Nanobody variants against ADP-ribosyl-(dinitrogen reductase) hydrolase

Target, ADP-ribosyl-(dinitrogen reductase) hydrolase from Pseudomonadota, possibly a single domain: MALVISTKIMAKLKDKHCVTKTEVLQCFSNINGEFLIDSREEHQTDPPSQWFIAETDQGRKLKVVFVFKDGDFFLKTAYPANSTEISIYKNKAQ

Starting nanobody, numbered sequentially along the chain: QVQLQESGGGLVQPGGSLRLSCAASGFPVGFSRVNWVRQAPEKGLEWVSAIYGHGGETYYKDSVKGRFTVSRDNAKNTLYLQMNSLKPEDAAQYYCAKTQRQRGRNYYYRGQGTQVTVSS

Co-folded model of the target and the binder:
């Protein structure tokens, strides 16, 4: 079981979202709730994208999106969550 | 919800062995910072060992090094504490526990514990 982040995704996290791998790992450590399947995707993948919201150790609230495949977590994106996303996660996963 | 449930305790003679289990739900053990702690009667909680984060680094209190081994099975979302060469001073209620950041605060979680008794 590993967190897999491609070079392309690492660049997006850094350049677009200002999120580090360490922050993503902290979010996995700090989750309190379920992983949600993204049911809003028109063309869902196999395996489907899943997401959650959690805080870093410094209190930054991130939405983390991944695909779980072959026992590993493949990161798709992570970015600061907005208030709507936080409310949805609280309602459905907490 | 973060939940932890310990099992595997029991009565053992000095020098014996036990394997404790910590079944986790609501979070993936493979990324988490989880501790084993213990409490003897009328004593405070004593830290015993830990397994941390994605890298799975392990840490031990000096008095248990070489005798206790912490491990995890990510597929079963379960941690283990293998306890060998048990001594009377190891008798305690054992808990798996974690702290995590939520809603701007640090929260402490543990299960009900499992009793380890060492009798001569």
């Amino acid at each position: 079981m590993a967190l897999v982040i491609s070079t392309k995704i690492m660049a997006k996290l850094k350049d677009k979202h200002c999120v580090t791998k360490t922050e993503v790992l902290q979010c996995f450590s700090n989750i309190n709730g379920e992983f949600l399947i993204d049911s809003r995707e028109e063309h869902q993948t196999d395996p489907p994208s899943q997401w959650f919201i959690a805080e870093t150790d410094q209190g930054r609230k991130l939405k983390v999106v991944f695909v779980f495949k072959d026992g590993d977590f493949f990161l798709k994106t992570a970015y600061p969550a907005n208030s709507t996303e936080i409310s949805i996660y609280k309602n459905k996963a907490q | 919800q973060v939940q932890l449930q310990e099992s595997g305790g029991g009565l053992v003679q000095p020098g014996g062995s036990l394997r404790l289990s910590c079944a986790a739900s609501g979070f993936p053990v493979g990324f988490s910072r989880v501790n084993w702690v213990r409490q003897a009667p009328e004593k405070g909680l004593e830290w015993v060992s830990a397994i941390y984060g994605h890298g799975g680094e392990t840490y031990y209190k000096d008095s248990v090094k070489g005798r206790f081994t912490v491990s995890r099975d990510n597929a079963k979302n379960t941690l283990y504490l293998q306890m060998n060469s048990l001594k009377p001073e190891d008798a305690a209620q054992y808990y798996c526990a974690k702290t995590q950041r939520q809603r701007g605060r640090n929260y402490y979680y543990r299960g009900q514990g499992t009793q380890v008794t060492v009798s001569s």

All structures and binding changes here are computational predictions, not experimental observations.

Design 1. Phe31 to Trp and Arg33 to Gln in the binder's CDR1: probable impairment of predicted binding relative to the start. Phe31 lies against a hydrophobic patch formed by target Met1, Leu3, Leu25, Phe28 and Phe73, while Arg33 only grazes target Ser29. The variant cannot be placed reliably, so its contacts are unknown. The larger indole may not fit the patch, but the two replacements cannot be separated. The start remains the running best.

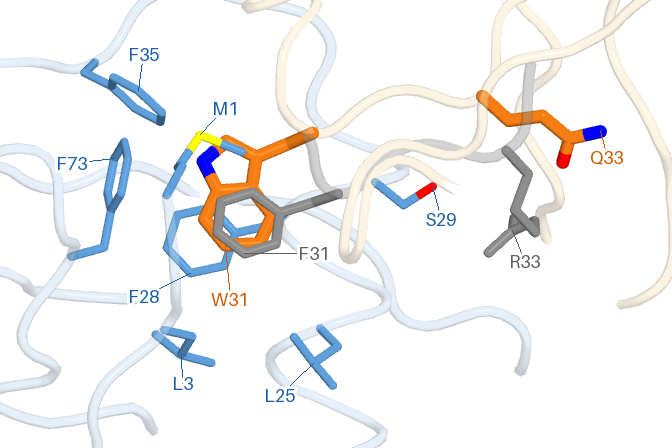
Phe31 to Trp and Arg33 to Gln, with old side chains in gray, new ones in orange, and target residues including Met1, Leu25, Phe28 and Phe73 in blue. The close-ups each come from a single predicted structure, whose polar contacts are dashed; only those that persist from model to model count as bonds in the text.

Design 2. Carrying Gln100 to Phe and Gln102 to Thr in CDR3, the binder forms a predicted interaction with the target that roughly matches that of the running best. Gln100 hydrogen bonds to the backbone of target Asn30 and Ile31, and Gln102 to target Asn32. The new side chains rest against the same residues without those bonds. Binder Lys98 gains a hydrogen bond to target Ser29, and binder Phe31 loses target Leu25. Gains and losses may cancel, and neither replacement is kept.

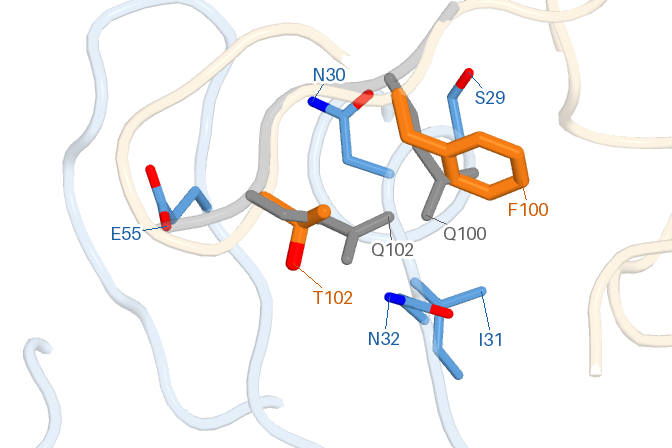
Gln100 to Phe and Gln102 to Thr, with target Asn30, Ile31 and Asn32.

Design 3. Binder with Gly30 to Glu in CDR1 and Tyr109 to Trp in CDR3 — a predicted hit comparable to the running best. Glu30 hydrogen bonds to the backbone of target Met1, which the glycine hardly reaches, and neither aromatic at position 109 makes a lasting contact. The pose shifts: binder Arg33 and Tyr52 meet target Ser29 and Leu25 respectively, and binder His54 adds a backbone-to-backbone bond with target Leu3. However, binder Phe31 leaves target Leu25, Phe28 and Phe73, which may offset these gains. The running best is unchanged.

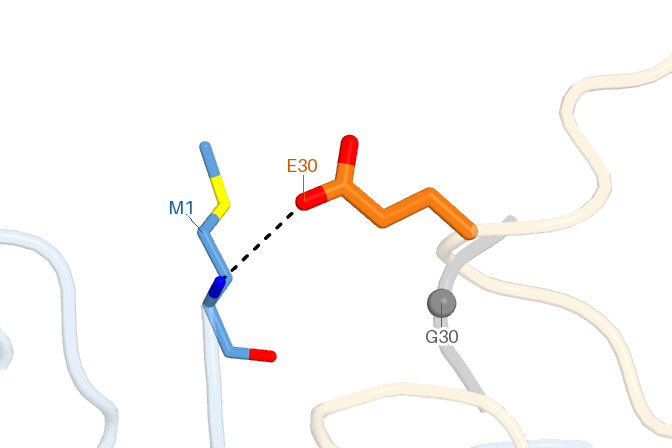
Gly30 to Glu, with target Met1.

Design 4. If Pro28 to Ile goes ahead in CDR1, the running best is predicted to be far outperformed as a binder of the target. The proline only brushes target Phe28, Ile31 and Phe35, whereas isoleucine settles against target Met1, Phe35 and Phe73. Its branched, nonpolar side chain probably buries more of the hydrophobic surface next to binder Phe31. Ile28 is carried forward in the new running best.

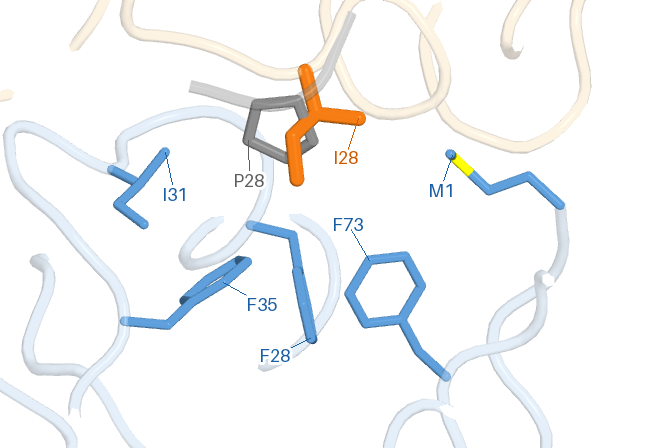
Pro28 to Ile, with target Met1, Phe28, Ile31, Phe35 and Phe73.

Design 5. Arg101 to Asn and Arg103 to Gly in CDR3: probable impairment of modelled binding. Arg101 lies along target Glu55 and Asp57 and forms a salt bridge with Glu55. Asn101 hydrogen bonds to target Asp57 but has no charge for the bridge. Gly103 keeps the backbone bond to target Glu55, while binder Gly104 loses its own and binder Gln102 parts from target Asn32. The missing charge pair and a more flexible loop could both contribute. Both replacements are dropped.

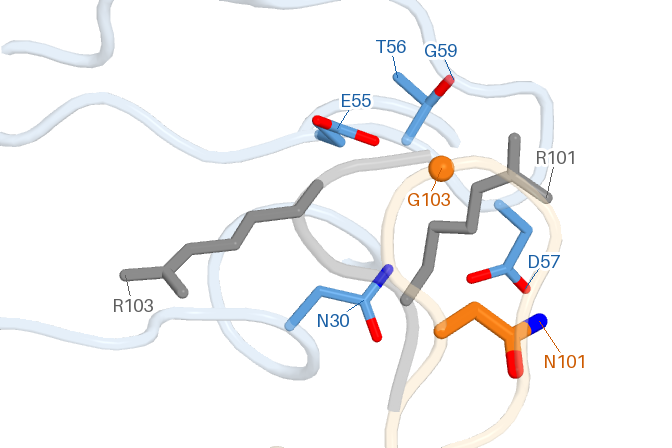
Arg101 to Asn and Arg103 to Gly, with target Asn30, Glu55 and Asp57.

Design 6. Carrying Ile28 to Met in CDR1 and Thr99 to Lys in CDR3, the binder forms an interaction computed to be stronger than that of the running best. Met28 keeps target Phe35 and Phe73 but gives up Met1. Lys99 just reaches target Asn30, where threonine has no stable contact, and binder Arg33 loses a salt bridge with target Asp57. These contacts do not explain the gain, and this comparison credits neither replacement alone. Both are carried forward.

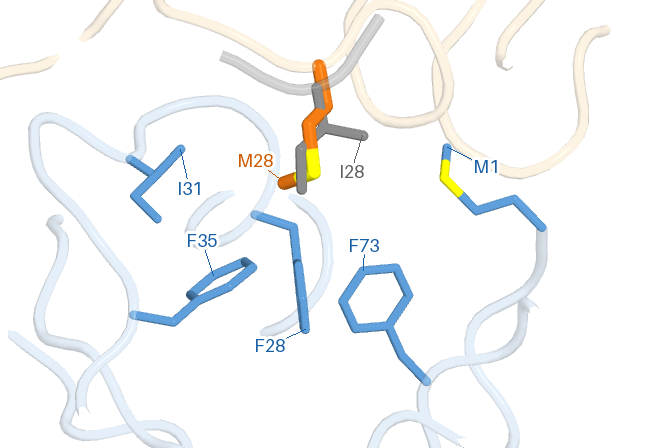
Ile28 to Met, with target Met1, Phe35 and Phe73.

Design 7. Binder with Gly30 to Asp and Phe31 to Ala in CDR1 — a far weaker predicted hit than the running best. Gly30 skims target Met1, and Phe31 covers target Met1, Leu25, Phe28 and Phe73. No dependable binding pose emerges for the variant. A methyl group cannot cover the surface that a phenyl ring does, and a carboxylate beside this nonpolar patch may add to the cost, although their shares are unresolved. The running best stands.

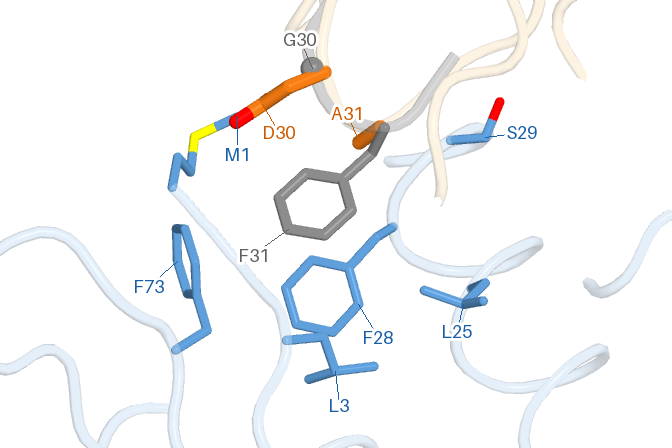
Phe31 to Ala and Gly30 to Asp, laid onto the earlier design's pose, with target Met1, Leu25, Phe28 and Phe73.

Design 8. If Arg101 to Leu goes ahead in CDR3, the running best is expected to remain the better binder by far. Leucine retains the backbone hydrogen bond to target Asn30 and still touches target Asp57, but loses both the packing and the salt bridge with target Glu55. A nonpolar group probably suits this acidic site poorly. Elsewhere, binder Val2 gains contact with target Asn32 as binder Gln102 loses it, the backbone of binder Phe31 bonds to target Ser29, and binder His54 stops packing against target Leu3. Arg101 stays.

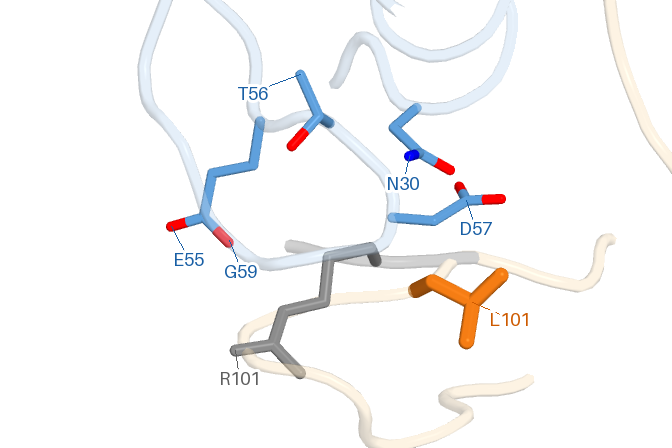
Arg101 to Leu, with target Asn30, Glu55, Thr56 and Asp57.

Design 9. Tyr52 to Asp in CDR2: probable improvement in predicted binding over the running best. A large aromatic side chain gives way to a small acidic one, yet neither holds a persistent contact with the target, so the contacts offer no explanation. An indirect effect on loop shape or electrostatics is possible. Asp52 joins Met28 and Lys99 in the running best.

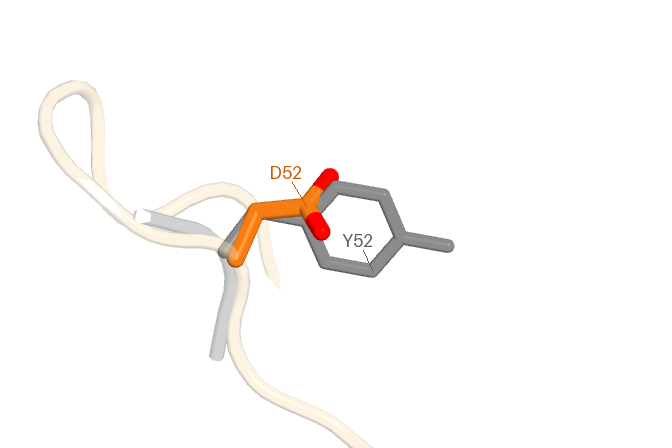
Tyr52 to Asp, with no target residue close enough to be drawn.

Design 10. Carrying His54 to Asp in CDR2, the binder forms a modelled interaction that is weaker than that of the running best. His54 sits against target Ala2 and Leu25 and hydrogen bonds to the backbone of target Leu3. Aspartate keeps only the Leu25 contact, although binder Phe31 picks up target Ala2. The imidazole seems to offer the target's first strand a mix of flat surface and hydrogen bonding that a short carboxylate cannot. His54 stays.

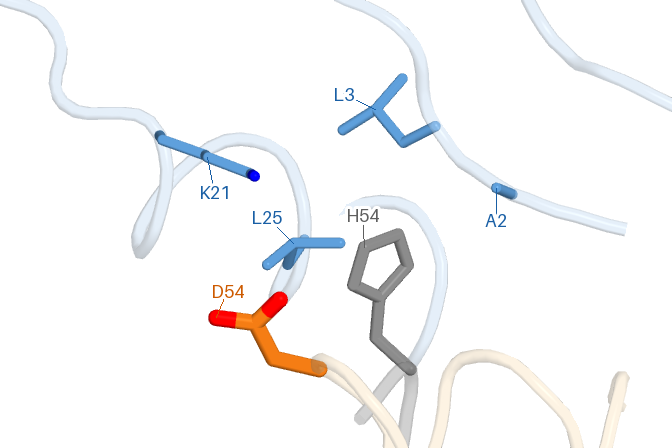
His54 to Asp, with target Ala2, Leu3, Lys21 and Leu25.

Design 11. Binder with Gly26 to Ala in CDR1 and Arg101 to Gln in CDR3 — a weaker predicted hit than the running best. Gln101 touches target Thr56, Asp57 and Gly59, but offers target Glu55 a neutral hydrogen bond in place of the salt bridge. Where Gly26 grazes target Ile31, Ala26 makes a backbone-to-backbone bond with target Gly33. Binder Val2 and Ser32 gain bonds to target Asn32 and Ser29 respectively, while binder Phe31 loses target Leu25. The added bonds apparently fail to make up for the losses, and neither replacement is kept.

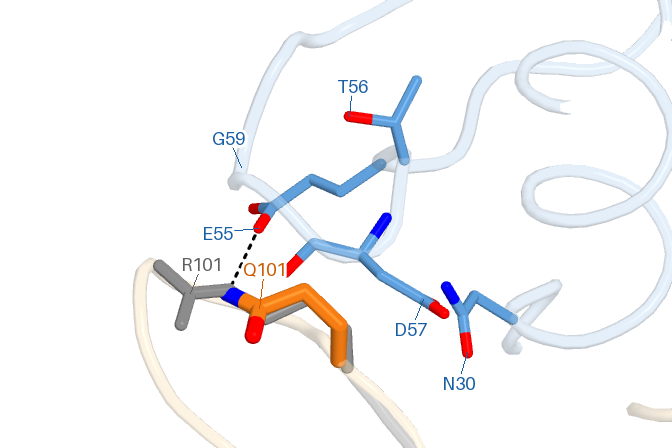
Arg101 to Gln, with target Glu55, Thr56, Asp57 and Gly59.

Design 12. If Met28 to Ile in CDR1 and His54 to Asp in CDR2 go ahead, the running best is predicted to remain the better binder. Ile28 adds target Met1 to the Phe73 contact that methionine makes, while binder framework residue Asn74 loses Met1. Asp54 again gives up target Ala2, which binder Phe31 takes over, and the bond to target Leu3. Since Asp54 alone is unfavorable in design 10, it is the likelier cause. The pair is dropped.

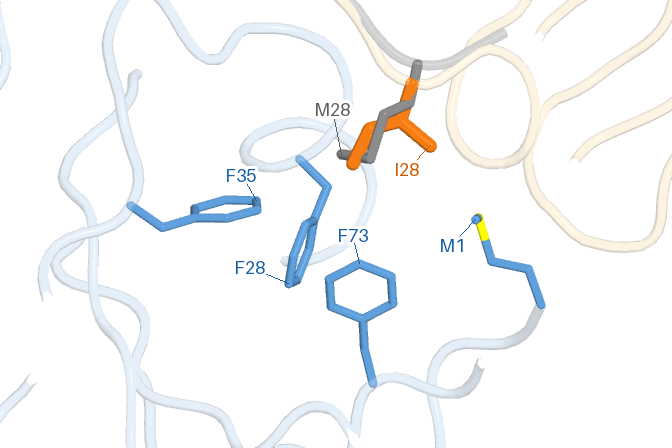
Met28 to Ile, with target Met1, Phe28, Phe35 and Phe73.

Design 13. Met28 to Ile in CDR1 and Arg103 to Asp in CDR3: probably a wash for predicted binding. Position 28 trades target Phe73 for target Met1 and Phe35, and binder Asn74 again loses Met1. Asp103 makes the same backbone hydrogen bond to target Glu55 as arginine does. Both replacements could be neutral, or their effects could cancel. The running best is retained.

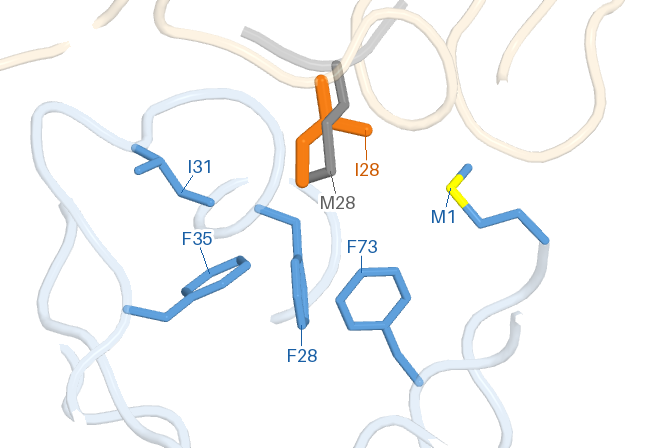
Met28 to Ile, with target Met1, Ile31, Phe35 and Phe73.

Design 14. Carrying Met28 to Ile alone, the binder forms an interaction expected to be about as strong as that of the running best. Methionine leans on target Phe73 and isoleucine on target Met1 and Phe35, so either nonpolar side chain seems to serve this patch. This suggests that the gain in design 6 owes more to binder Lys99, although the background now includes Asp52 and the lysine is not tested alone. Met28 stays.

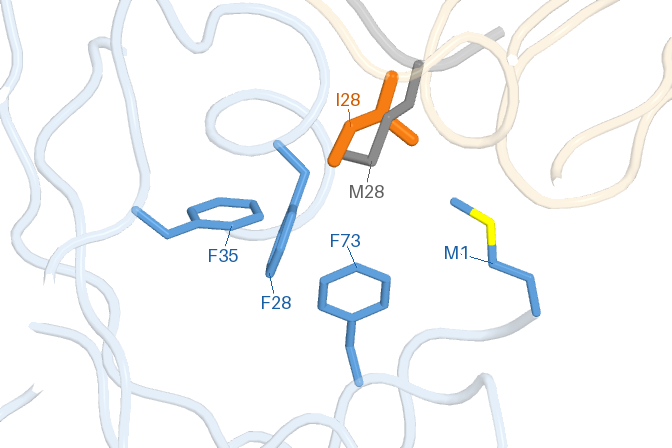
Met28 to Ile, shown beside target Met1, Phe28, Phe35 and Phe73.

Design 15. Binder with Arg103 to Asp alone — a computed hit comparable to the running best. Before and after, this CDR3 position hydrogen bonds to target Glu55 through its backbone. The side chain appears to contribute little, which would explain why a charge reversal is tolerated even near an acidic target residue. The replacement is not carried forward.

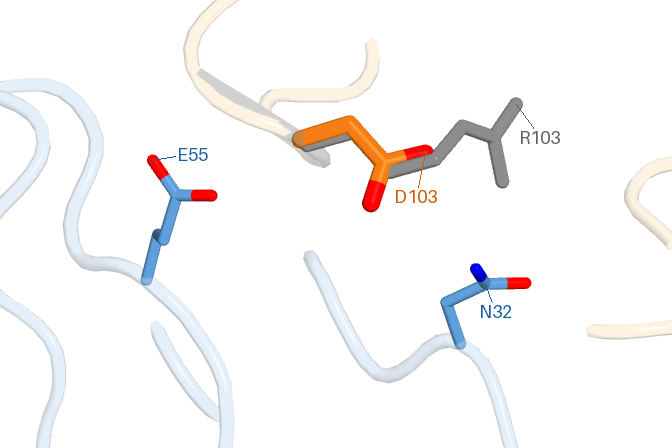
Arg103 to Asp, with target Asn32 and Glu55.

Design 16. If Gln102 to Gly goes ahead in CDR3, the running best is predicted to be much the better binder of the target. Glutamine rests against target Asn32, whereas glycine loses that contact and only skims target Glu55. Threonine, tolerated within the pair in design 2, preserves the Asn32 contact. A side chain here may therefore matter both for packing and for restraining a loop that glycine would loosen. Gln102 stays.

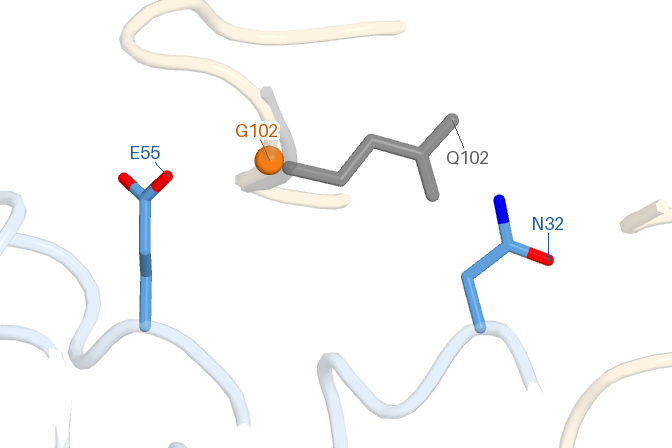
Gln102 to Gly, with target Asn32 and Glu55.

Design 17. Arg101 to Lys in CDR3: probable large impairment of computed binding. Lysine keeps the positive charge, the backbone bond to target Asn30 and the contact with target Asp57, but loses the salt bridge to target Glu55 and the packing against Glu55 and Thr56. Charge alone thus seems insufficient. Arginine's longer reach and flat guanidinium group probably matter, since asparagine, leucine, glutamine and lysine all lack the bridge. Arg101 stays.

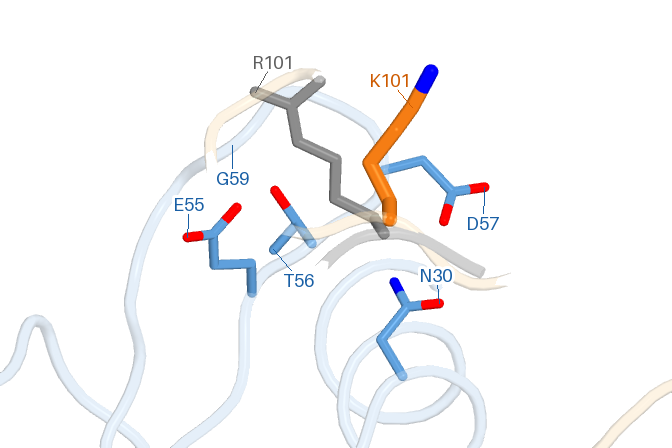
Arg101 to Lys, with target Asn30, Glu55, Thr56 and Asp57.

Design 18. Carrying Arg103 to His and Gly104 to Arg in CDR3, the binder forms a predicted interaction far weaker than that of the running best. Both positions keep their backbone bonds to target Glu55, binder Arg101 adds packing against target Asn30, and binder Gln102 gains a hydrogen bond to target Asn32. The contacts therefore do not account for the drop. Because position 103 tolerates aspartate, suspicion falls on position 104, where the loop may need glycine's small size or backbone freedom, but neither replacement is isolated. Both are dropped.

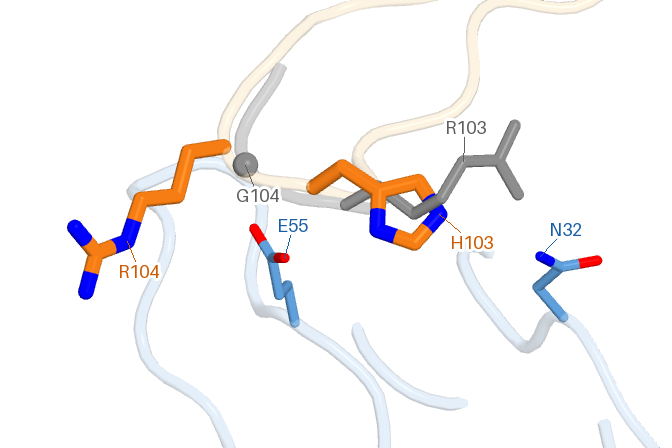
Arg103 to His and Gly104 to Arg, with target Asn32 and Glu55.

The overall best is design 9, which differs from the start by Pro28 to Met, Tyr52 to Asp and Thr99 to Lys. It is predicted to bind far better than the start, and its interface is modelled with confidence.

Its sequence: QVQLQESGGGLVQPGGSLRLSCAASGFMVGFSRVNWVRQAPEKGLEWVSAIDGHGGETYYKDSVKGRFTVSRDNAKNTLYLQMNSLKPEDAAQYYCAKKQRQRGRNYYYRGQGTQVTVSS

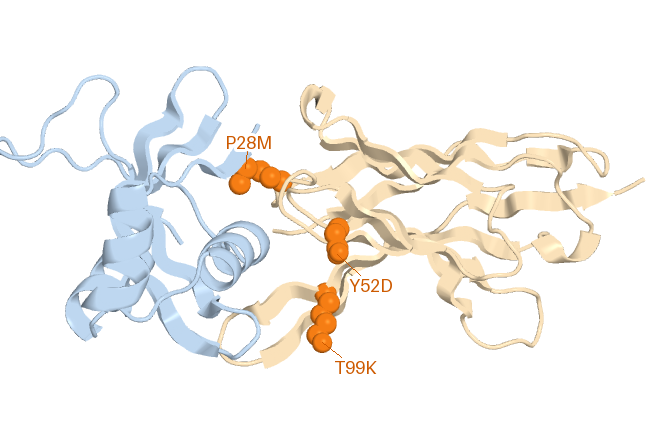
The whole final complex, with the target in pale blue, the binder in pale orange and the side chains that differ from the start as orange spheres.

The predictions favor a binder that covers the target's hydrophobic patch with CDR1. Binder position 28 does best with a sizeable nonpolar side chain, methionine and isoleucine serving about equally, and binder Phe31 spans target Met1, Leu25, Phe28 and Phe73. In CDR2, His54 supplies packing and a hydrogen bond to the backbone of target Leu3. Asp52 is favored over tyrosine, and Lys99 in CDR3 probably helps, though the contacts explain neither.

On the polar part of the site, the predictions favor arginine specifically at binder position 101, bridging to target Glu55, and a side chain at 102 that reaches target Asn32. Binder Lys98 and Gln100 bond to the target backbone at Ser29 and Ile31. Binder positions 103 and 104 hold target Glu55 through their own backbones, with 103 accepting arginine or aspartate and 104 most safely left as glycine.

The predictions weigh against proline at binder position 28, aspartate at 54, glycine at 102 and every replacement tried at 101, even lysine. They also disfavor shrinking or enlarging Phe31 and placing arginine at 104, although that evidence comes only from paired replacements.